The target was the phosphatidylinositol 3-kinase regulatory alpha subunit.

Target sequence: GMNNNMSLQNAEWYWGDISREEVNEKLRDTADGTFLVRDASTKMHGDYTLTLRKGGNNKLIKIFHRDGKYGFSDPLTFSSVVELINHYRNESLAQYNPKLDVKLLYPVSKYQQDQVVKED

Starting nanobody, numbered sequentially along the chain: QVQLVESGGGLVQAGGSLRLSCAASERLSRITAMGWFRQAPGKEREFVAAILSYSNSPDYADSVKGRFTISRDNNKNTISLQMNSLKPEDTAVYYCAAELGIFWSDNAGEIDHWGQGTQVTVSS

Here is the predicted structure of the unmutated complex.
């Protein structure tokens, strides 16, 4: 609902309405565990797409929303997209598929306006 | 468990067009993604195009962008591949693929559900 929208808009890894081509560019040559979330192309029903880098490939995973809950598959148990993503920052997705044995380690940040002078 | 049946392959002269279809035995609402791969003699099966249940923006291999169009007909549980401006290097067996799990990937080694394939031959 409203709380999900406000928290999600502030999440650094949430890119909103960007194309699959833009996602592919942002994830090119990135490490396993690199990820971002965008709106599903069919914005009806409030669904989202998680894209996750694993094994040199992008894994496109739908985030379902039903009855105020979110998740990758039934039963949907998370109260928000932010809660769902934060859980898997520390837990592998292997329970869903052995090919997804990876954590959401490296968000692609929309806030990477580098305010620190890079002089190393 | 899901069955995929391709049709529409054949012989065509370079510059010509073909339309492939793939019918699925499951409702498309239960299918995360469907797509096309192709395999030329002596080569590995390679990604051509895909359409995901949660995206209206199909994905294409660079070699076919602008020439091929994938589309979906949810009422008939089919996807189609319109192939225009065909070249001899498009000659291959084209395979319909489907993913019922929670993710899609363009890597053939990660796809569990395949049709039997349909031959496309483009003569020069």
């Amino acid at each position: 609902g409203m709380n999900n929208n406000m928290s999600l808009q502030n999440a650094e890894w949430y890119w909103g309405d960007i194309s699959r081509e833009e996602v592919n560019e942002k994830l090119r040559d990135t490490a396993d565990g690199t990820f971002l979330v965008r709106d599903a192309s069919t914005k009806m029903h409030g669904d989202y797409t998680l894209t996750l880098r694993k094994g040199g490939n992008n894994k496109l995973i739908k985030i379902f929303h039903r009855d105020g809950k979110y998740g990758f598959s039934d039963p949907l148990t998370f109260s928000s997209v932010v809660e769902l993503i934060n859980h898997y920052r520390n837990e592998s997705l292997a329970q869903y598929n052995p090919k997804l044995d990876v954590k959401l380690l490296y968000p692609v940040s929309k806030y990477q306006q580098d305010q620190v002078v890079k002089e190393d | 468990q899901v069955q995929l049946v391709e049709s529409g392959g054949g012989l065509v002269q370079a510059g010509g067009s073909l339309r492939l279809s793939c019918a699925a035995s499951e409702r498309l609402s239960r299918i995360t993604a469907m797509g096309w791969f192709r395999q030329a003699p002596g080569k590995e099966r390679e990604f051509v195009a895909a359409i995901l249940s949660y995206s209206n923006s199909p994905d294409y291999a660079d070699s076919v962008k602008g020439r091929f169009t994938i589309s979906r007909d949810n009422n008939k549980n089919t996807i189609s591949l319109q192939m225009n401006s065909l070249k001899p290097e498009d000659t291959a067996v084209y395979y319909c693929a489907a993913e019922l799990g929670i993710f899609w990937s363009d890597n053939a080694g990660e796809i569990d559900h395949w049709g039997q394939g349909t031959q496309v031959t483009v003569s020069s």

All structures and outcomes here came from comparing computer-predicted complexes, and none was measured.

## Mutant 1: A50R + N56Y

In the nanobody's CDR2, A50 grazed target R20, while N56 brushed target S41 and T42. Predicted binding was about unchanged, so the starting design remained the running best. The pose shifted, leaving R50 just in reach of target L60 and Y56 without a consistent partner. Neither larger side chain seemed to find a useful niche.

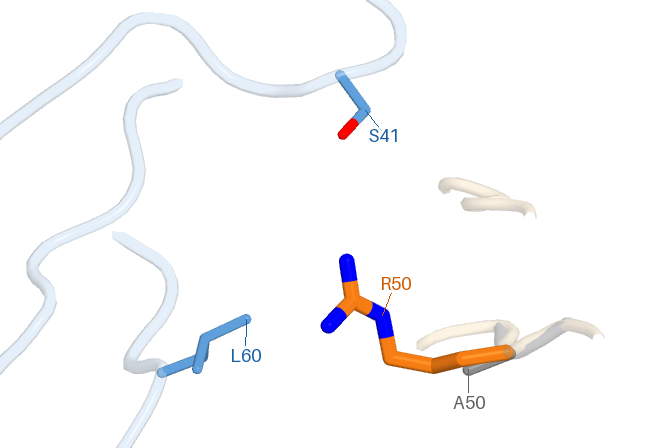
A50R near target S41 and L60, with the old side chain in gray, the new one in orange and target residues in blue. Dashes in these pictures mark polar contacts in a single prediction; the text follows the consensus of the predictions, so the two can differ.

## Mutant 2: S105R + E110L

Both mutations were in CDR3. S105 lightly touched target N57 and N58, while E110 formed a salt bridge with target K59 and a backbone hydrogen bond to K99. The pair was predicted to impair binding severely and was dropped. No reliable complex emerged. Leucine cannot pair with a lysine's charge, and the added arginine may have been unwelcome near that same lysine.

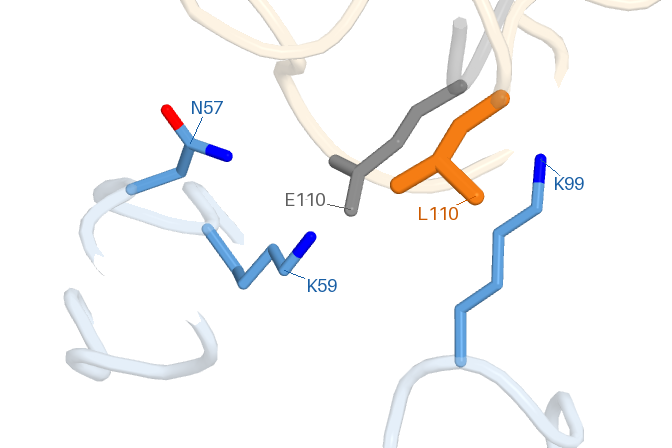
E110L beside target N57, K59 and K99.

## Mutant 3: L52E + Y54L

In CDR2, L52 had no regular partner and Y54 rested against target K62. The mutant performed about the same in silico and was not kept. E52 only grazed K62, while L54 lay against K62 and F64, suggesting that this contact did not require an aromatic ring.

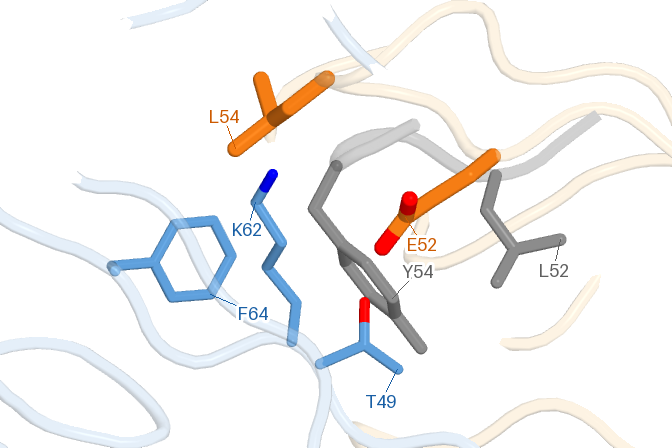
Y54L + L52E near target T49, K62 and F64.

## Mutant 4: S57I + I102S

S57 in CDR2 skimmed target S41, while I102 in CDR3 nestled among target I61, F72, Y96 and L100. This mutant was expected to be a far weaker binder and was discarded. It could not be placed with confidence. A small, polar serine would fill that hydrophobic patch poorly, though S57I may have contributed too.

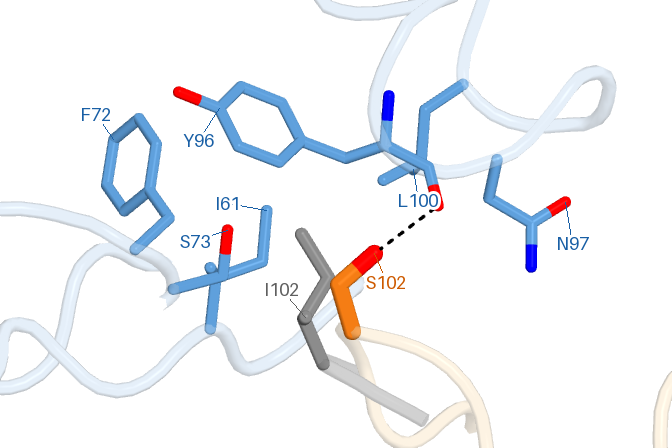
I102S with target I61, F72, Y96 and L100.

## Mutant 5: F103L + D106N

In CDR3, F103 lay against target K59, I61, N97, K99 and L100, and D106 formed a salt bridge with R20 on a target helix. Together the mutations were predicted to destabilize the complex greatly, and they were rejected. The binding pose became uncertain. Leucine probably covered less surface than the flat ring had, although the charge at 106 was removed at the same time.

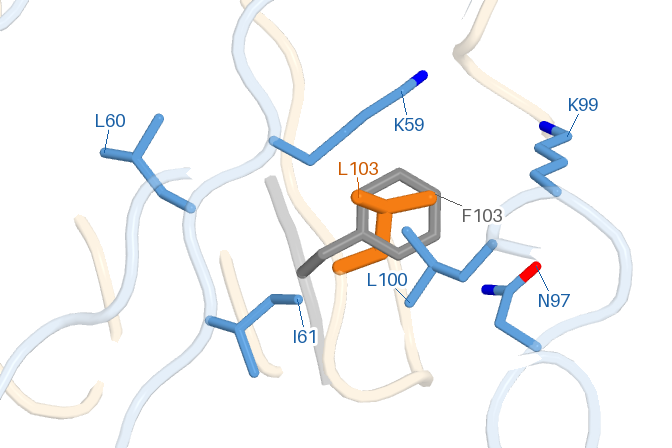
F103L with target K59, I61, N97, K99 and L100.

## Mutant 6: L52I + S57D

Back in CDR2, L52 lacked a partner and S57 made only glancing contact with target S41. The mutant was predicted to bind more tightly and became the running best. I52 now brushed target L60, and D57 sat against S41. Aspartate plausibly suited that polar loop, but the two mutations' effects could not be separated.

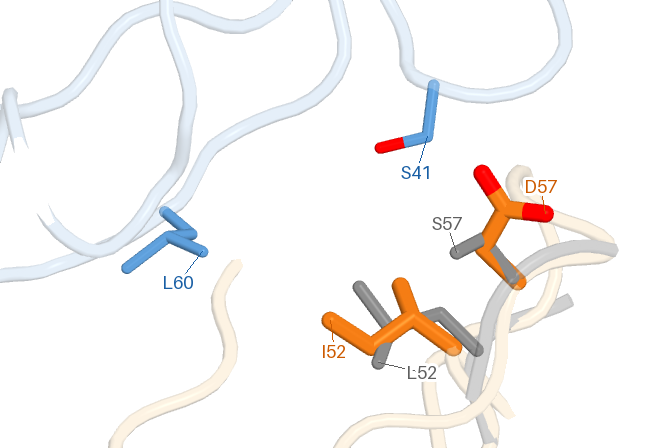
S57D + L52I beside target S41 and L60.

## Mutant 7: G101R + D106T

G101 in CDR3 just reached target N97, and D106 was paired with target R20. The combination underperformed the running best in silico and was set aside. R101 leaned on N97 and made a backbone hydrogen bond to it, while T106 only grazed R20. In this setting, the new contact may not have made up for the looser hold on R20.

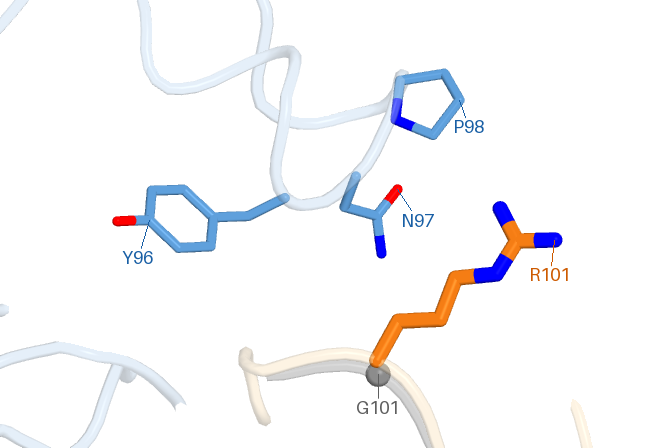
G101R near target Y96, N97 and P98.

## Mutant 8: G101R + E110D

G101 again started from its faint contact with target N97. E110 lay against target N57 and hydrogen-bonded to it, besides its links to K59 and K99. This pair was predicted to bind more weakly and was not kept. R101 engaged N97 as before. D110 held K59 and K99 but lost N57, perhaps because aspartate is one carbon shorter, and the nanobody's D57 came away from target S41.

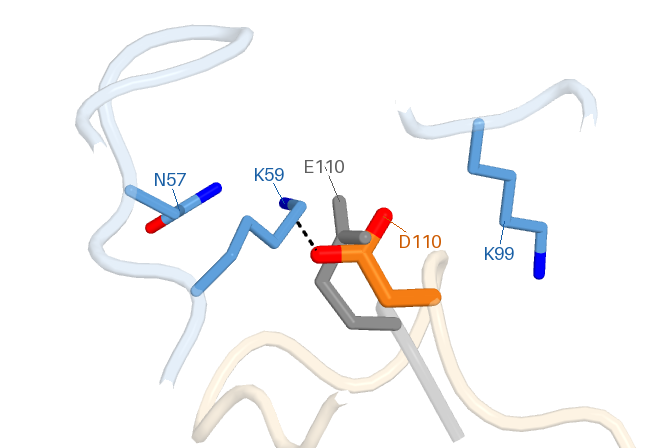
E110D with target N57, K59 and K99.

## Mutant 9: N56Q + D112P

N56 in CDR2 brushed target T42, and D112 in CDR3 formed a salt bridge with target K99. Predicted binding hardly moved, and the running best stood. Q56 settled against target S41, while P112 had no lasting contact. Either the salt bridge mattered little or the new contact offset its loss.

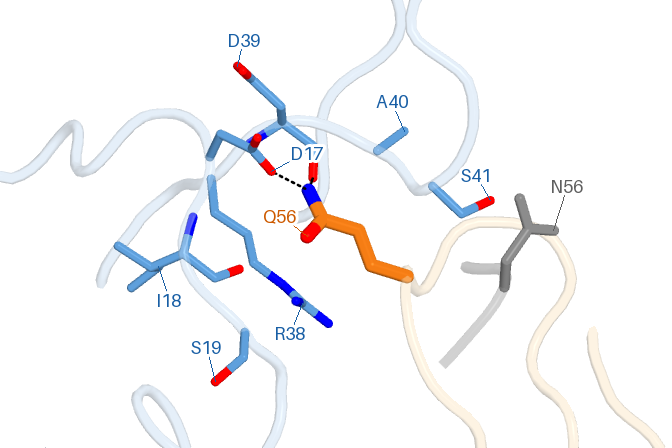
N56Q near target R38, A40 and S41.

## Mutant 10: G101R + I111W

In CDR3, G101 had only its light touch on target N97, and I111 had no consistent partner. The mutant was predicted to bind far more tightly and became the running best.

R101 made its backbone hydrogen bond to N97, while W111 still had no regular contact with the target. Elsewhere, the nanobody's R30 gained a salt bridge to target D74, its F47 met target R20, and its D57 traded contact with S41 for a hydrogen bond to T42. I102 drew away from target I61 and F72. Since G101R had also appeared in two mutants predicted to be weaker, W111 may have helped by reshaping or bracing CDR3, but its contacts did not explain the gain.

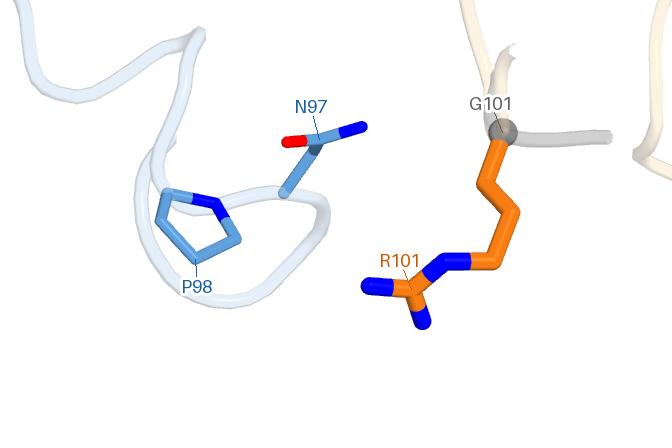
G101R beside target N97 and P98.

## Mutant 11: I52L + F103W

I52 in CDR2 now rested on target K62, and F103 in CDR3 on target K59, N97, K99 and L100. The mutations were predicted to impair binding greatly and were rejected. Both new residues kept the same partners, but the backbone hydrogen bonds from R101 to target N97 and from E110 to target K99 vanished, as did the bridge from R30 to target D74. R101 also ended up near the like charge of K99. The bulkier tryptophan may have displaced its neighbors, though I52L was not tested alone.

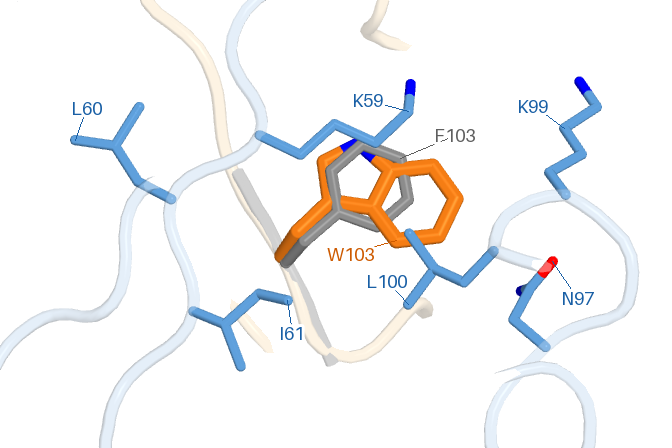
F103W with target K59, N97, K99 and L100.

## Mutant 12: R30S + E110D

R30 in CDR1 bridged to target D74 while sitting near the positive charge of target R66. E110 engaged target N57, K59 and K99. The mutant was expected to be a weaker binder and was dropped. S30 lost touch with the target, and D110 again kept K59 and K99 but missed N57. The nanobody's D59 also lost a salt bridge to target R38. The repeated pattern at 110 suggested that glutamate's reach mattered, although R30S could have shared the blame.

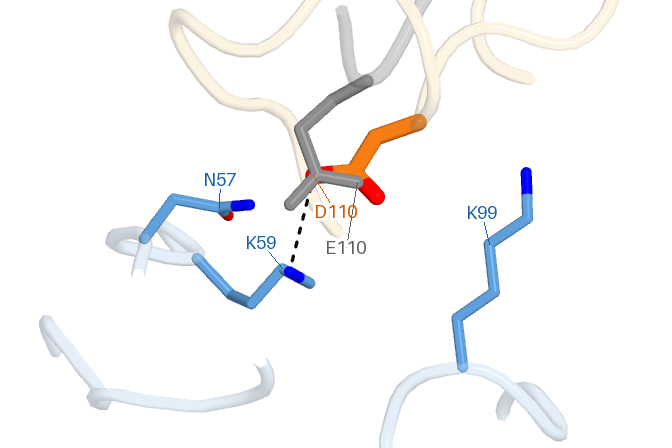
E110D beside target N57, K59 and K99.

## Mutant 13: S53K + D59G

In CDR2, S53 had no partner, whereas D59 formed salt bridges with target R20 and R38 and a hydrogen bond to S41. The mutant underperformed by a wide margin in silico and was discarded. Neither K53 nor G59 engaged the target, and the nanobody's R30 lost its bridge to target D74. Removing a carboxylate from beside the arginines was the likeliest cause, possibly compounded by the added positive charge.

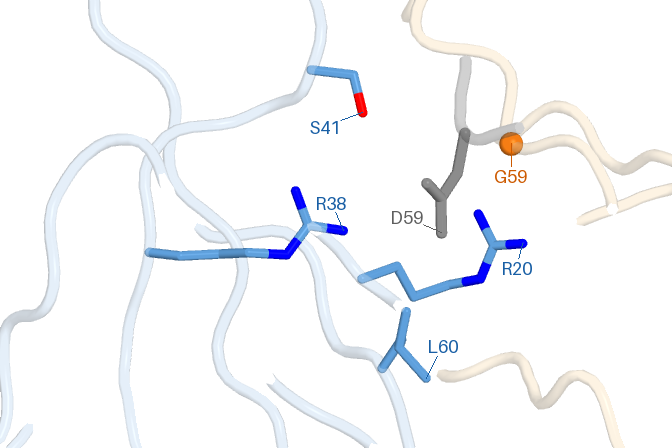
D59G near target R20, R38 and S41.

## Mutant 14: R101D + D112N

In CDR3, R101 had its backbone hydrogen bond to target N97, and D112 was paired with target K99. The pair was predicted to destabilize the complex substantially and was not kept. D101 hydrogen-bonded to N97 and took over the salt bridge to K99, which N112 only grazed. However, E110 lost its backbone hydrogen bond to K99, and R30 lost target D74. Moving the negative charge may have pulled CDR3 out of position.

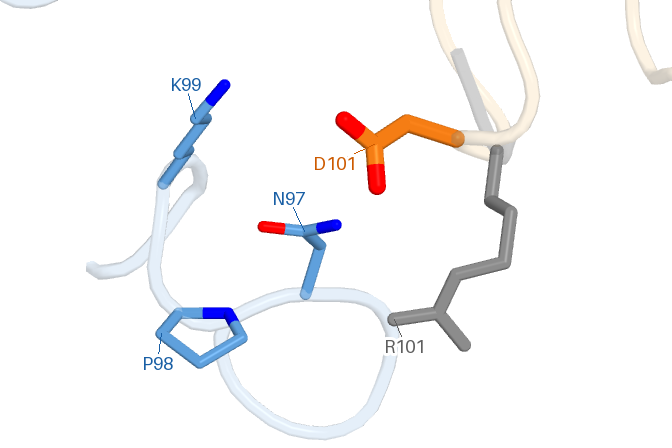
R101D with target N97, P98 and K99.

## Mutant 15: F103A + D106G

F103 covered target K59, N97, K99 and L100, while D106 lay against target R20, formed a salt bridge with it and hydrogen-bonded to N24. This mutant was predicted to bind far more weakly and was rejected. No trustworthy pose was found. Alanine probably left a gap where the ring had been, while glycine gave up the side-chain contacts at 106 and may have loosened the loop.

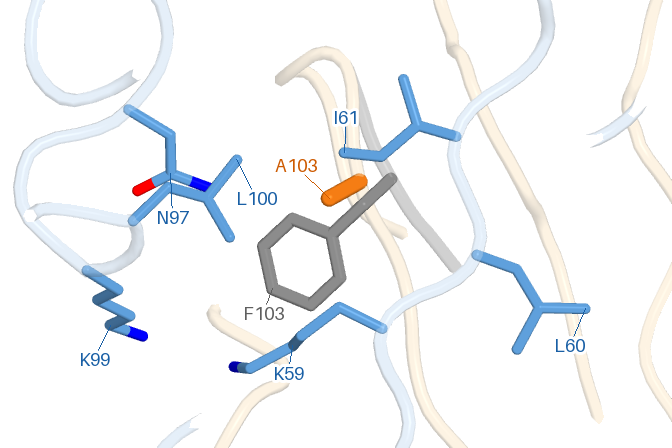
F103A with target K59, N97, K99 and L100.

## Mutant 16: Y54G + D106T

By now Y54 in CDR2 had no stable contact, while D106 still engaged target R20 and N24. The mutations were predicted to improve binding, and this became the running best.

G54 brushed target F64, and T106 rested against R20 without a salt bridge. The nanobody's I102 regained target F72, its D57 returned to S41, and its F47 left R20. Removing an idle tyrosine may have let the loops settle. D106T had been part of a mutant predicted to be weaker earlier, so its effect probably depended on the surrounding residues.

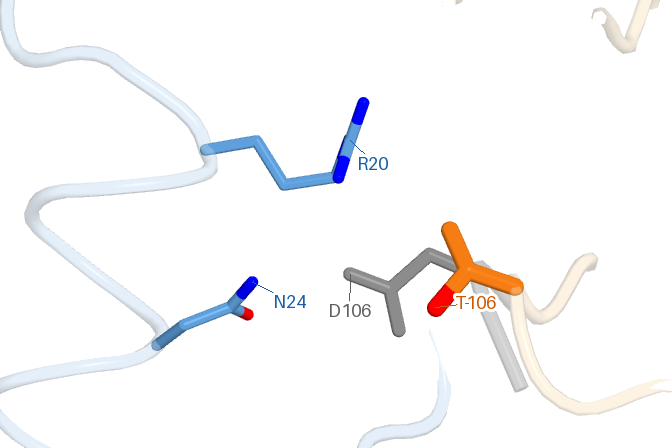
D106T beside target R20 and N24.

## What the predictions favor

Mutant 16 was the best design overall. It carried L52I + Y54G + S57D + G101R + D106T + I111W and was predicted to bind far more tightly than the start, with a confidently modelled interface.

Final sequence: QVQLVESGGGLVQAGGSLRLSCAASERLSRITAMGWFRQAPGKEREFVAAIISGSNDPDYADSVKGRFTISRDNNKNTISLQMNSLKPEDTAVYYCAAELRIFWSTNAGEWDHWGQGTQVTVSS

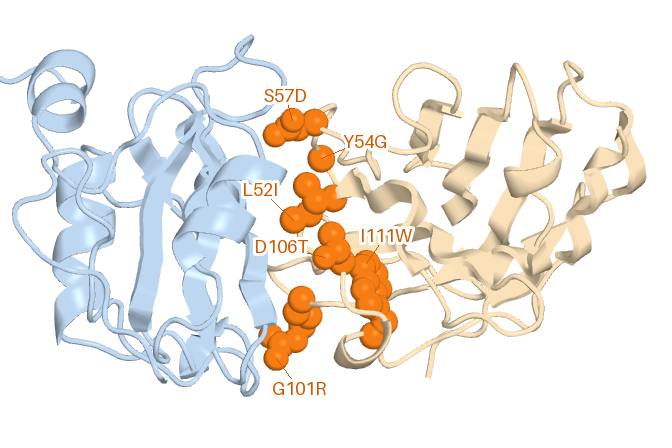
The final complex, with the target in pale blue, the nanobody in pale orange and side chains that differ from the start as orange spheres.

The predictions favored a hydrophobic center in CDR3. I102 filled the patch formed by target I61, F72, Y96 and L100, and F103 covered K59 and the N97 to L100 loop. W104, never mutated, lay along the target's L60 to K62 strand and made a backbone hydrogen bond with L60.

Around that center, they favored acidic side chains facing the target's basic ones. D59 paired with target R20, and E110 paired with target K59 while also reaching N57. D57 bridged to target K62 and hydrogen-bonded to the S41 and T42 loop. R101 added hydrogen bonds at target Y96 and N97, and was favored alongside W111. Positions 54, 56, 106 and 112 tolerated some change, so not every salt bridge appeared essential.

Because mutations always came in pairs, the cautions are inferences. The predictions argued against a small polar residue at 102, a smaller or larger side chain than phenylalanine at 103, shortening or neutralizing E110, removing the acid at 59, and moving the negative charge from 112 to 101.